The target is an RNA polymerase sigma-70 factor from Carboxylicivirga, or possibly one domain of it. Proteins of this family direct bacterial RNA polymerase to promoters.

Target sequence: MKDNKEVLIVSQLIDGDEKAVAWIVSNYRLRLLNFIQQSLPKEEDVESLVQEVFLIIWNKRKTLKQDASLEAFIFTVARNLMIDHMRKLIRQRKYIEETIASSQDIDDSTVESIEYKEVEQQVFKCIDELPAKGREIFILNKIEGMSYRAIAQMLGISEHTVNAHMYNSTKFLKNNLKELICLLIVLLVAG

The site is mostly helical and lies toward the target's C-terminus, mixing hydrophobic side chains with polar and charged ones. The binder is a 64-residue miniprotein that meets it with three helices.

Starting binder: EEEEEEEIQELFKKILEKAEEYFKNKKIGKLAYLMFKIAYLTNDEDLMKFLIEYFKKKFGFDFF

Predicted structure:
């Protein structure tokens, strides 16, 4: 059974009453901040993303049905915005890591640097060979630092499913990097 | 089960952060940090334990 306030707010939002958005801001801002903060790296501008959620809610108000859950609508908007933002961050981080790995041969000091770069390239190539869904979850967790719970909420799947994808992905990498890992251990100990 | 795996991953993340602190700006440290990063990325508990013990024994580094 829905709260009478929520039913009124949904009706007002559909009718384009700005007071509905004001109420939603007052009652959901902290929850949205916490949700987004848990899902993104600390240096991200979470407050700007929360503000964008409220703008999207207003712009999409006409897609809302009178009997819809207001909470589900709000967090669906938030989740979709975060997926789009995370895809941007993943692309940006990949370019940064490729730049570091292929960072300019300015420095001919450079045999250790070349070996380091090739090891990194081999690891990232192996990550690229993961199945697409598992790779997405792996990058969100291991590269972007999202918790299993946050990933599950973002993608609309169970934590158990996230855990299964992570298990399979890390096992794949461990198996396919086994020879590299052994070589690196020998180099470390012998050196 | 799932809780234990997530706790282990958070521990690995903290160990990796500590390794970055120890090995930042050192030539030999780049390889060491990369090995900690591989252990983190692969959830390789045996490798992580080996690296922690190796650098504790050789350099006295404390990762906890």
């Amino acid at each position: 059974m829905k709260d009478n306030k929520e039913v009124l707010i949904v009706s007002q939002l559909i009718d384009g009453d700005e007071k509905a958005v004001a109420w939603i801001v007052s009652n959901y801002r902290l929850r949205l901040l916490n949700f987004i903060q848990q899902s993104l790296p600390k240096e991200e501008d979470v407050e700007s993303l929360v503000q964008e959620v409220f703008l999207i809610i207003w712009n999409k108000r006409k897609t809302l049905k009178q009997d819809a859950s207001l909470e589900a609508f709000i967090f669906t908007v938030a989740r979709n915005l975060m997926i789009d933002h995370m895809r941007k961050l993943i692309r940006q981080r990949k370019y940064i890591e490729e730049t570091i790995a292929s960072s300019q041969d300015i420095d001919d000091s450079t045999v250790e640097s070349i070996e380091y770069k090739e090891v990194e390239q081999q690891v990232f190539k192996c990550i690229d060979e993961l199945p697409a869904k598992g790779r997405e979850i792996f990058i969100l967790n291991k590269i972007e630092g999202m918790s299993y719970r946050a990933i599950a909420q973002m993608l609309g799947i169970s934590e158990h499913t996230v855990n299964a994808h992570m298990y399979n992905s890390t096992k794949f990498l461990k198996n396919n990097l086994k020879e590299l890992i052994c070589l690196l251990i020998v180099l470390l100990v012998a050196g | 089960e799932e809780e234990e795996e997530e706790e282990i991953q958070e521990l690995f993340k903290k160990i990796l952060e500590k390794a970055e602190e120890y090995f930042k700006n050192k030539k030999i440290g780049k390889l060491a940090y990369l090995m900690f990063k591989i252990a983190y990325l692969t959830n390789d508990e045996d490798l992580m334990k080996f690296l922690i013990e190796y650098f504790k024994k050789k350099f006295g580094f404390d990762f906890f």

Each step makes substitutions in the template, the best binder so far, and is compared with it. All structures and binding changes here are computational predictions, not experimental observations.

## Step 1: Positions 38 and 41

With isoleucine 38 to valine and leucine 41 to alanine, predicted affinity decreases. Both substitutions shorten hydrophobic side chains on helix 2. Ile38 reaches the target's Val123 and Ile181, whereas valine keeps only Ile181. Ala41 merely grazes the target's Phe138, where leucine sits snugly, and binder Tyr40 loses its hydrogen bond to the backbone of target Lys142. Looser packing is a likely cause, though the two effects cannot be separated.

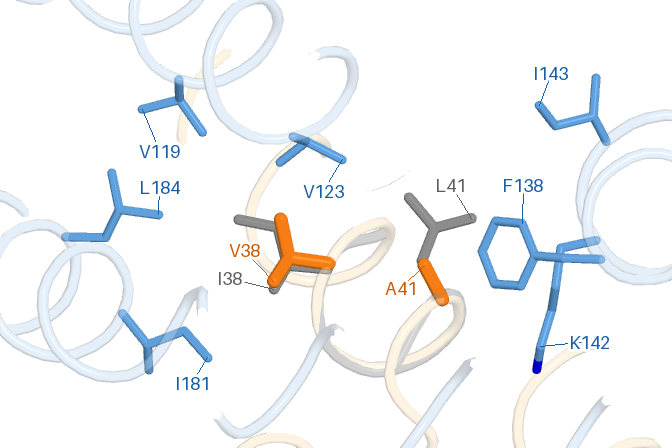
Leucine 41 to alanine and isoleucine 38 to valine near target Val123, Phe138 and Ile181, with old side chains gray, new ones orange and target residues blue. Dashes in these pictures mark polar contacts in a single prediction; a bond that most other predictions lack is treated as absent in the text.

## Step 2: Positions 5, 37, 40 and 47

Glutamate 5 to methionine, lysine 37 to threonine, tyrosine 40 to leucine and leucine 47 to phenylalanine together reduce predicted binding. Leu40 keeps its main-chain hydrogen bond to target Lys142 but lacks tyrosine's packing and side-chain bond. Met5 and Thr37 make no lasting contact, while Phe47 keeps leucine's partners. The binder also shifts, losing hydrogen bonds from Glu2 and Glu6, so the cost may be spread widely.

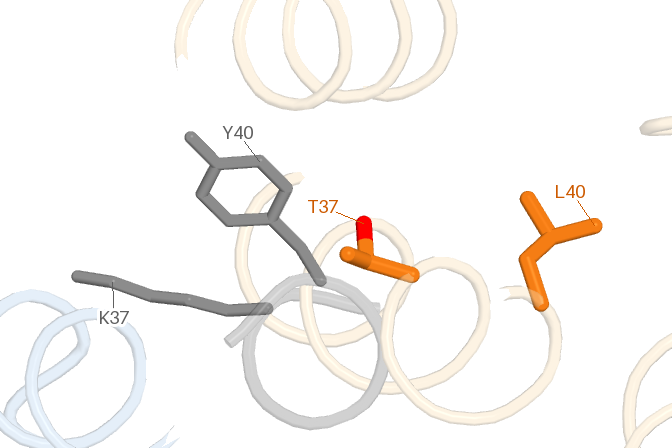
Tyrosine 40 to leucine and lysine 37 to threonine, with the old binder laid onto the new pose and no target residue close enough to draw.

## Step 3: Position 41

Leucine 41 to methionine leaves predicted binding essentially unchanged. The longer, flexible side chain retains the target's Phe138 and also reaches Ile127. However, the binder moves and its Tyr40 loses the hydrogen bond to the backbone of target Lys142. Gain and loss may cancel, and the template keeps leucine.

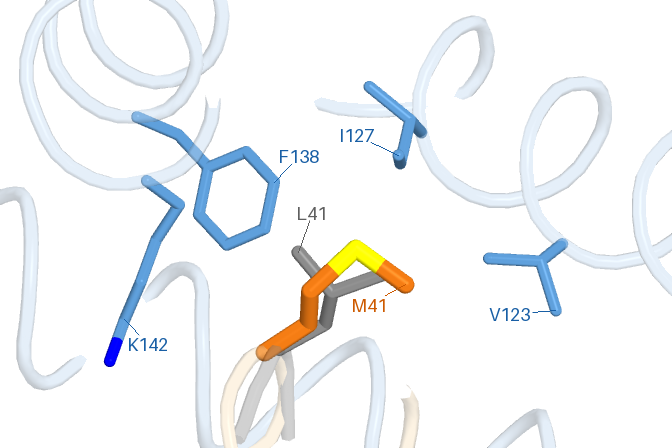
Leucine 41 to methionine near target Ile127 and Phe138, with the old binder laid onto the new pose.

## Step 4: Positions 35, 37, 42 and 43

This step combines methionine 35 to leucine, lysine 37 to arginine, threonine 42 to serine and asparagine 43 to aspartate, and predicted affinity stays about level. Arg37 forms a salt bridge with target Glu120, and Asp43 turns a hydrogen bond with target Lys142 into another. Leu35 and Ser42 keep their predecessors' partners, and binder Ile28 and Leu31 gain hydrophobic contacts. The added contacts bring no net benefit, perhaps because pairing charges means giving up favorable interactions with water. Nothing is carried forward.

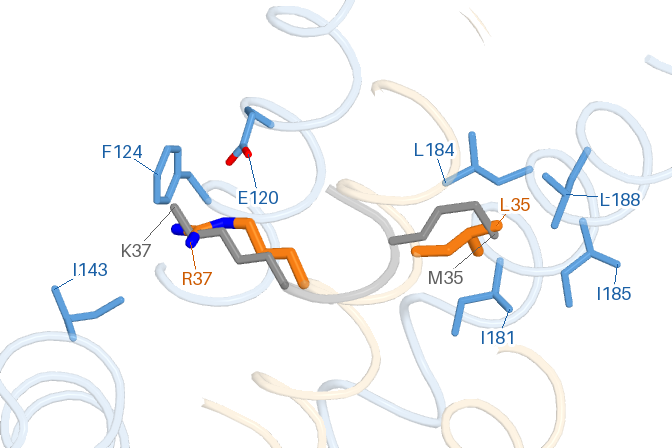
Methionine 35 to leucine and lysine 37 to arginine, with target Glu120, Leu184, Ile185 and Leu188.

## Step 5: Positions 9 and 35

After glutamine 9 to asparagine and methionine 35 to leucine, the modelled interaction gets stronger. On helix 1, the shorter amide leaves target Tyr148 and hydrogen-bonds to Asn141 and Lys142 instead. Leu35 rests against the target's Leu184 and Leu188, giving up Ile185, while binder Leu31 gains contact with Leu184.

Binder Glu5 now meets target Tyr167, although Glu6 loses its hydrogen bond to the target's Tyr148 backbone and lies near the like-charged Glu159. Asn9's new bonds are a plausible source of the gain, but neither substitution is tested alone. Both enter the template.

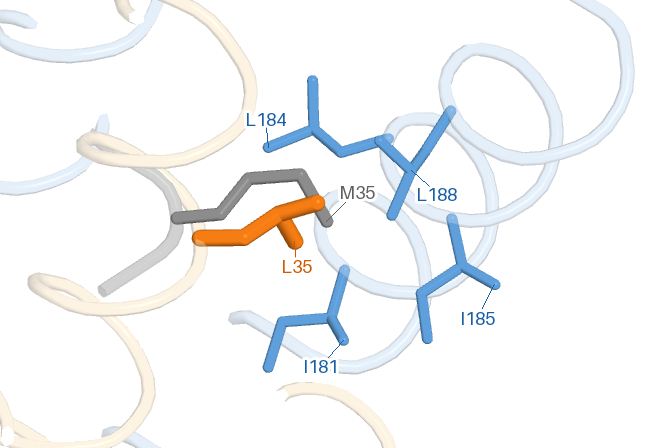
Methionine 35 to leucine beside target Ile181, Leu184, Ile185 and Leu188.

## Step 6: Position 42

Threonine 42 to serine, this time alone, is predicted to stabilize the complex. Serine lacks threonine's methyl group but lies against the same target residues, Leu173 and Lys174. Elsewhere, binder Asp44 loses its salt bridge to Lys174, and binder Leu34 loses contact with target Leu184. These contacts do not explain the gain. Ser42 joins the template.

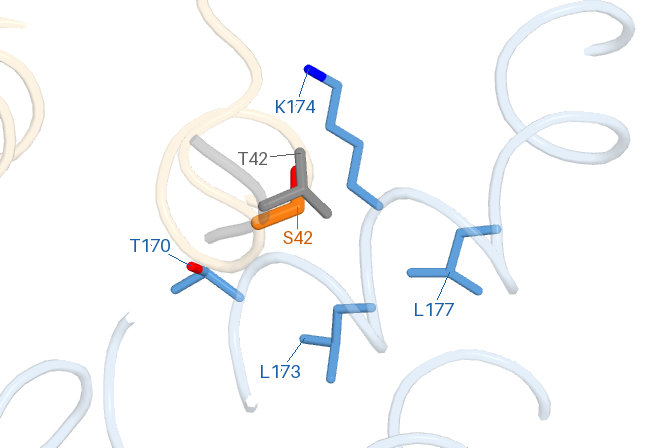
Threonine 42 to serine among target Thr170, Leu173, Lys174 and Leu177.

## Step 7: Positions 5 and 44

The binder with glutamate 5 to proline and aspartate 44 to asparagine is predicted to bind worse. Pro5 gives up contact with target Tyr167, and binder Glu2 loses its hold on the target's His160 and Asn163. Proline has no backbone NH and may disturb the start of helix 1. In the loop after helix 2, Asn44 still touches target Lys174 but no longer offers a complementary charge, which could also contribute.

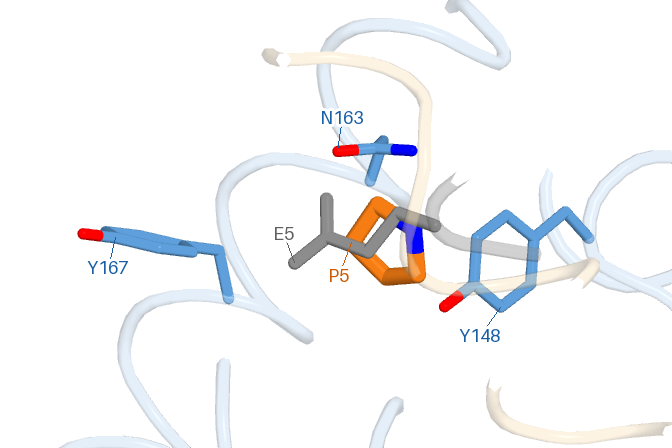
Glutamate 5 to proline near target Tyr148, Asn163 and Tyr167.

## Step 8: Positions 13 and 54

Predicted affinity decreases sharply with lysine 13 to arginine and tyrosine 54 to glutamine. Arg13 gains a hydrogen bond to the backbone of target Asn141, where lysine has little contact. On helix 3, however, Gln54 loses the tyrosine ring's contact with target Leu188, and binder Phe55 loses it too. Uncovering this hydrophobic side chain probably outweighs the new bond.

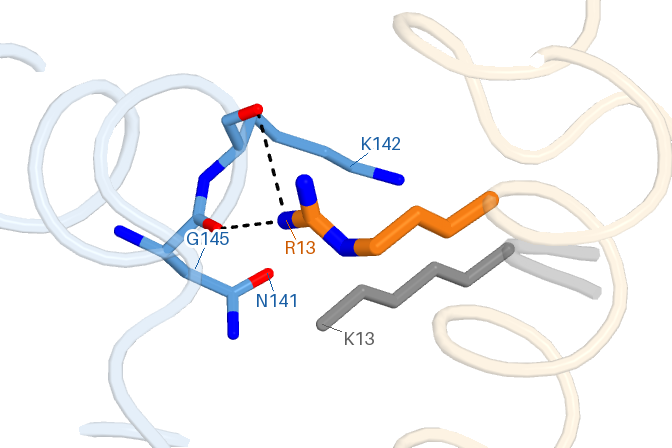
Lysine 13 to arginine near target Asn141, Lys142 and Gly145.

## Step 9: Positions 6 and 44

Glutamate 6 to aspartate, paired with aspartate 44 to alanine, makes the modelled interaction weaker. Asp6 still lies against target Tyr148, but Ala44 hardly reaches target Lys174. A new hydrogen bond from binder Tyr54 to the target's Leu188 backbone does not compensate. As in step 7, removing the acid beside Lys174 may matter, though aspartate at position 6 also favors a helix less than glutamate does.

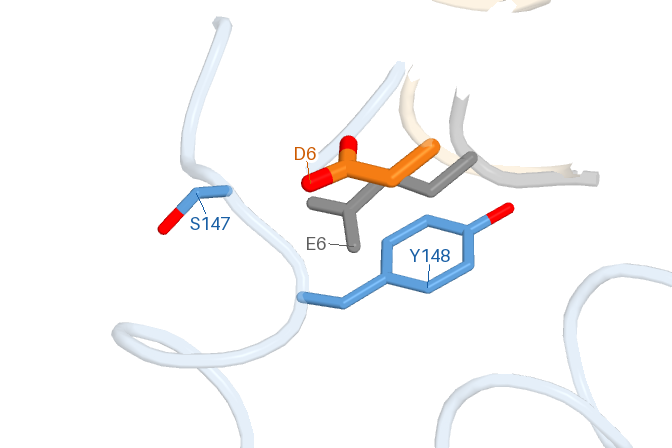
Glutamate 6 to aspartate beside target Ser147 and Tyr148.

## Step 10: Positions 2, 5, 40 and 50

Glutamate 2 to glycine, glutamate 5 to arginine, tyrosine 40 to tryptophan and phenylalanine 50 to valine are predicted to destabilize the complex greatly. Gly2 has no side chain to meet target His160, and Val50 falls short of target Ile185. Trp40 stays against target Lys142 but loses tyrosine's hydrogen bond to its backbone. Arg5 adds a bond to target Asn163, apparently too little to offset losses on all three helices.

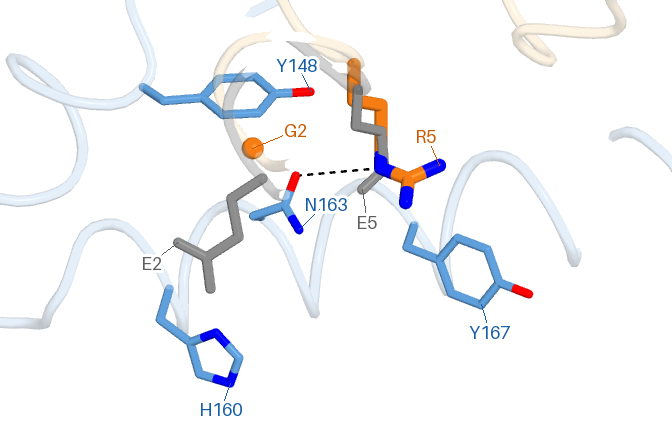
Glutamate 5 to arginine and glutamate 2 to glycine near target His160, Asn163 and Tyr167.

## Step 11: Positions 2, 5, 7 and 29

With glutamate 2 to proline, glutamate 5 to alanine, glutamate 7 to lysine and glycine 29 to serine, predicted binding is improved. Pro2 gives up the hydrogen bond to target His160 but sets its ring against Glu159, His160 and Asn163. Proline is generally well tolerated at the very start of a helix. Ala5 loses target Tyr167, binder Glu6 gains target Ser147, and Lys7 and Ser29 have no persistent partners.

Removing acids may also ease repulsion, both within helix 1 and with target Glu159. No single substitution can be credited, and all four pass into the template.

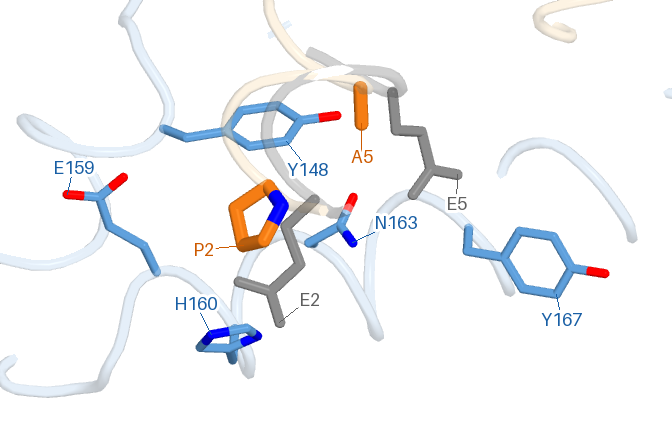
Glutamate 2 to proline and glutamate 5 to alanine near target Glu159, His160, Asn163 and Tyr167.

## Step 12: Position 31

Leucine 31 to isoleucine has no clear effect on predicted affinity. The differently branched side chain keeps the target's Leu184 and Leu188 but loses Tyr116 and Leu187. Binder Leu35 meanwhile gains target Ile181, which may make up the difference. Leucine stays.

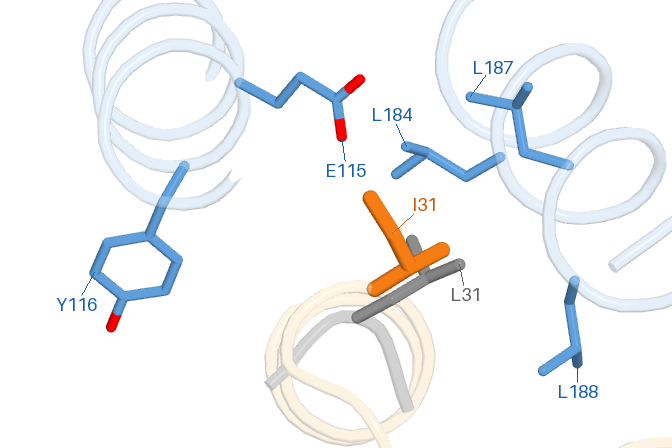
Leucine 31 to isoleucine among target Tyr116, Leu184, Leu187 and Leu188.

## Step 13: Position 35

The modelled interaction gets weaker with leucine 35 to arginine. Arginine's carbon chain still meets the target's Leu184 and Leu188, and it hydrogen-bonds to the Leu184 backbone. Yet contact with target Ile185 disappears, and binder Leu31 loses target Leu187 and Leu188. A charged group probably suits this greasy patch poorly, even with a hydrogen-bond partner.

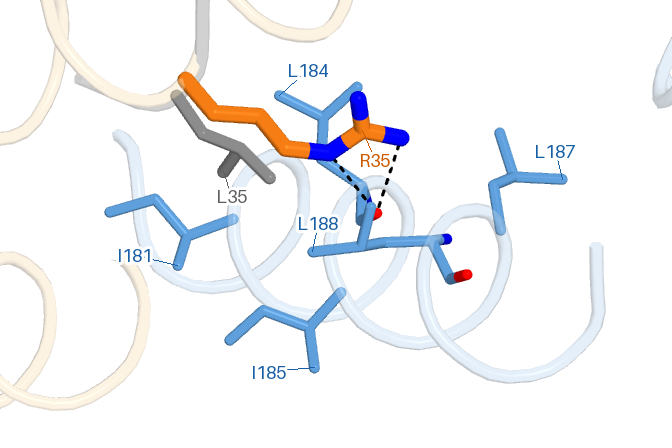
Leucine 35 to arginine beside target Leu184, Ile185, Leu187 and Leu188.

## Step 14: Position 43

For asparagine 43 to leucine, predicted binding is about the same. This loop residue keeps its contact with target Thr170 and loses its hydrogen bond to target Lys142. Together with the aspartate in step 4, this suggests a tolerant position. The template retains asparagine.

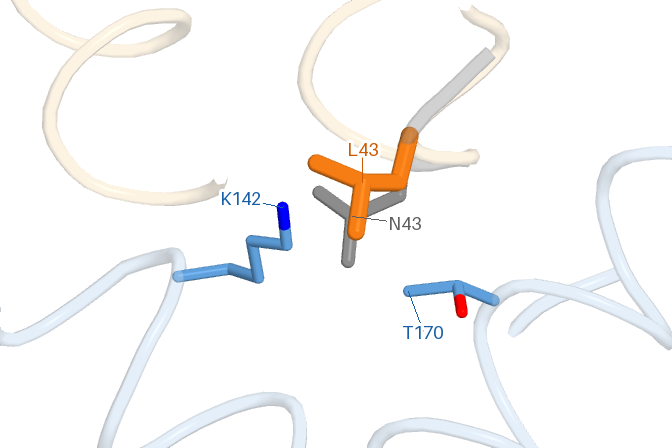
Asparagine 43 to leucine near target Lys142 and Thr170.

## Step 15: Positions 31 and 44

A variant carrying leucine 31 to tyrosine and aspartate 44 to proline is predicted to bind far worse. It cannot be placed reliably on the target, so its contacts are unknown. Tyrosine may be too bulky for leucine's place among the target's Tyr116, Leu184, Leu187 and Leu188. Proline could also distort the loop, besides removing the acid next to target Lys174.

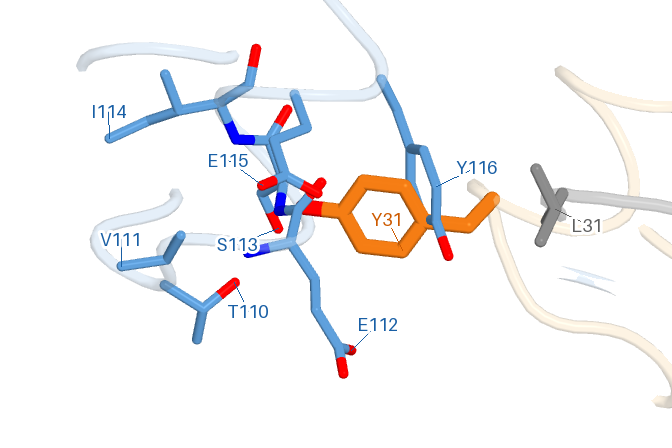
Leucine 31 to tyrosine, with the variant laid onto the earlier pose near target residues Thr110 to Tyr116.

## Step 16: Positions 1, 13, 30 and 38

Predicted binding is reduced by glutamate 1 to tyrosine, lysine 13 to methionine, lysine 30 to leucine and isoleucine 38 to valine. Positions 1 and 13 have little contact before or after. Leu30 keeps target Tyr116 but cannot form lysine's salt bridge with target Glu120. Val38 again misses target Val123, and binder Glu6 loses target Ser147. The losses on helix 2 seem the likeliest causes.

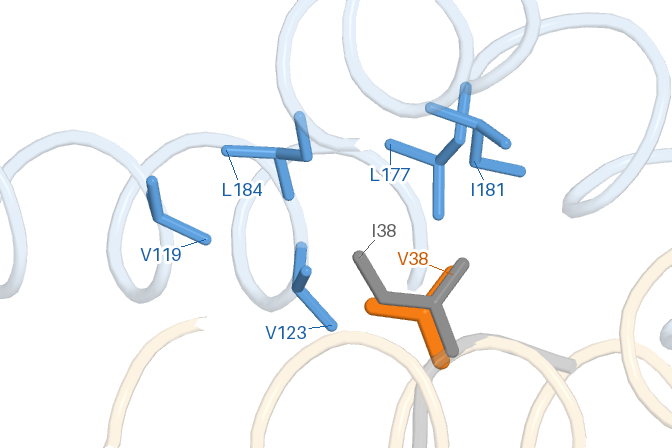
Isoleucine 38 to valine among target Val119, Val123 and Ile181.

## The resulting design

The best design is the template from step 11, which also carries the substitutions of steps 5 and 6. It is predicted to bind far better than the starting binder, with a confidently modelled interface.

Final binder: EPEEAEKINELFKKILEKAEEYFKNKKISKLAYLLFKIAYLSNDEDLMKFLIEYFKKKFGFDFF

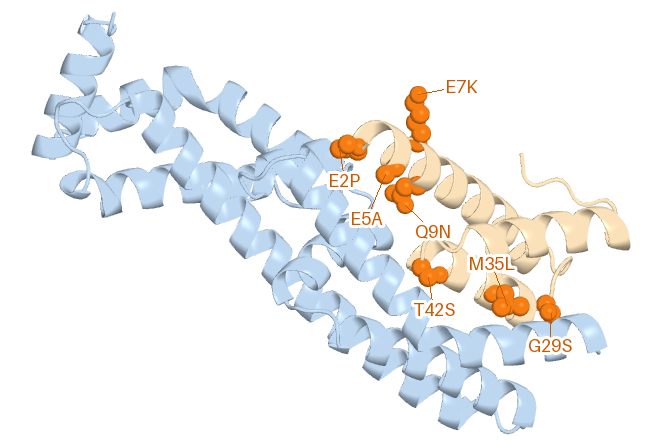
The whole final complex, with the target pale blue, the binder pale orange and side chains that differ from the start as orange spheres.

## What the predictions favor

The predictions favor full coverage of the target's hydrophobic surface. On helix 2, Leu31, Leu34, Leu35 and Ile38 cover target Tyr116, Val119, Val123 and the patch from Ile181 to Leu188, while Leu41 meets Phe138. Isoleucine is tolerated at 31 and methionine at 41. On helix 3, Leu47 and the aromatic Phe50, Tyr54 and Phe55 cover target Ile181, Ile185 and Leu188.

Around this surface, the favored binder places Asn9 and Tyr40 to hydrogen-bond with target Lys142, Lys30 opposite target Glu120, and a small serine at 42 and an acid at 44 beside target Lys174. Helix 1 begins with fewer acids and sets Pro2 against target His160.

The predictions argue against a charge at 35. Less certainly, since these substitutions come in groups, they disfavor smaller side chains at 38, 41, 50 and 54, replacing Tyr40 or Asp44, tyrosine at 31 and proline at 5. An extra hydrogen bond or salt bridge does not reliably raise predicted affinity, especially when hydrophobic packing is lost along the way.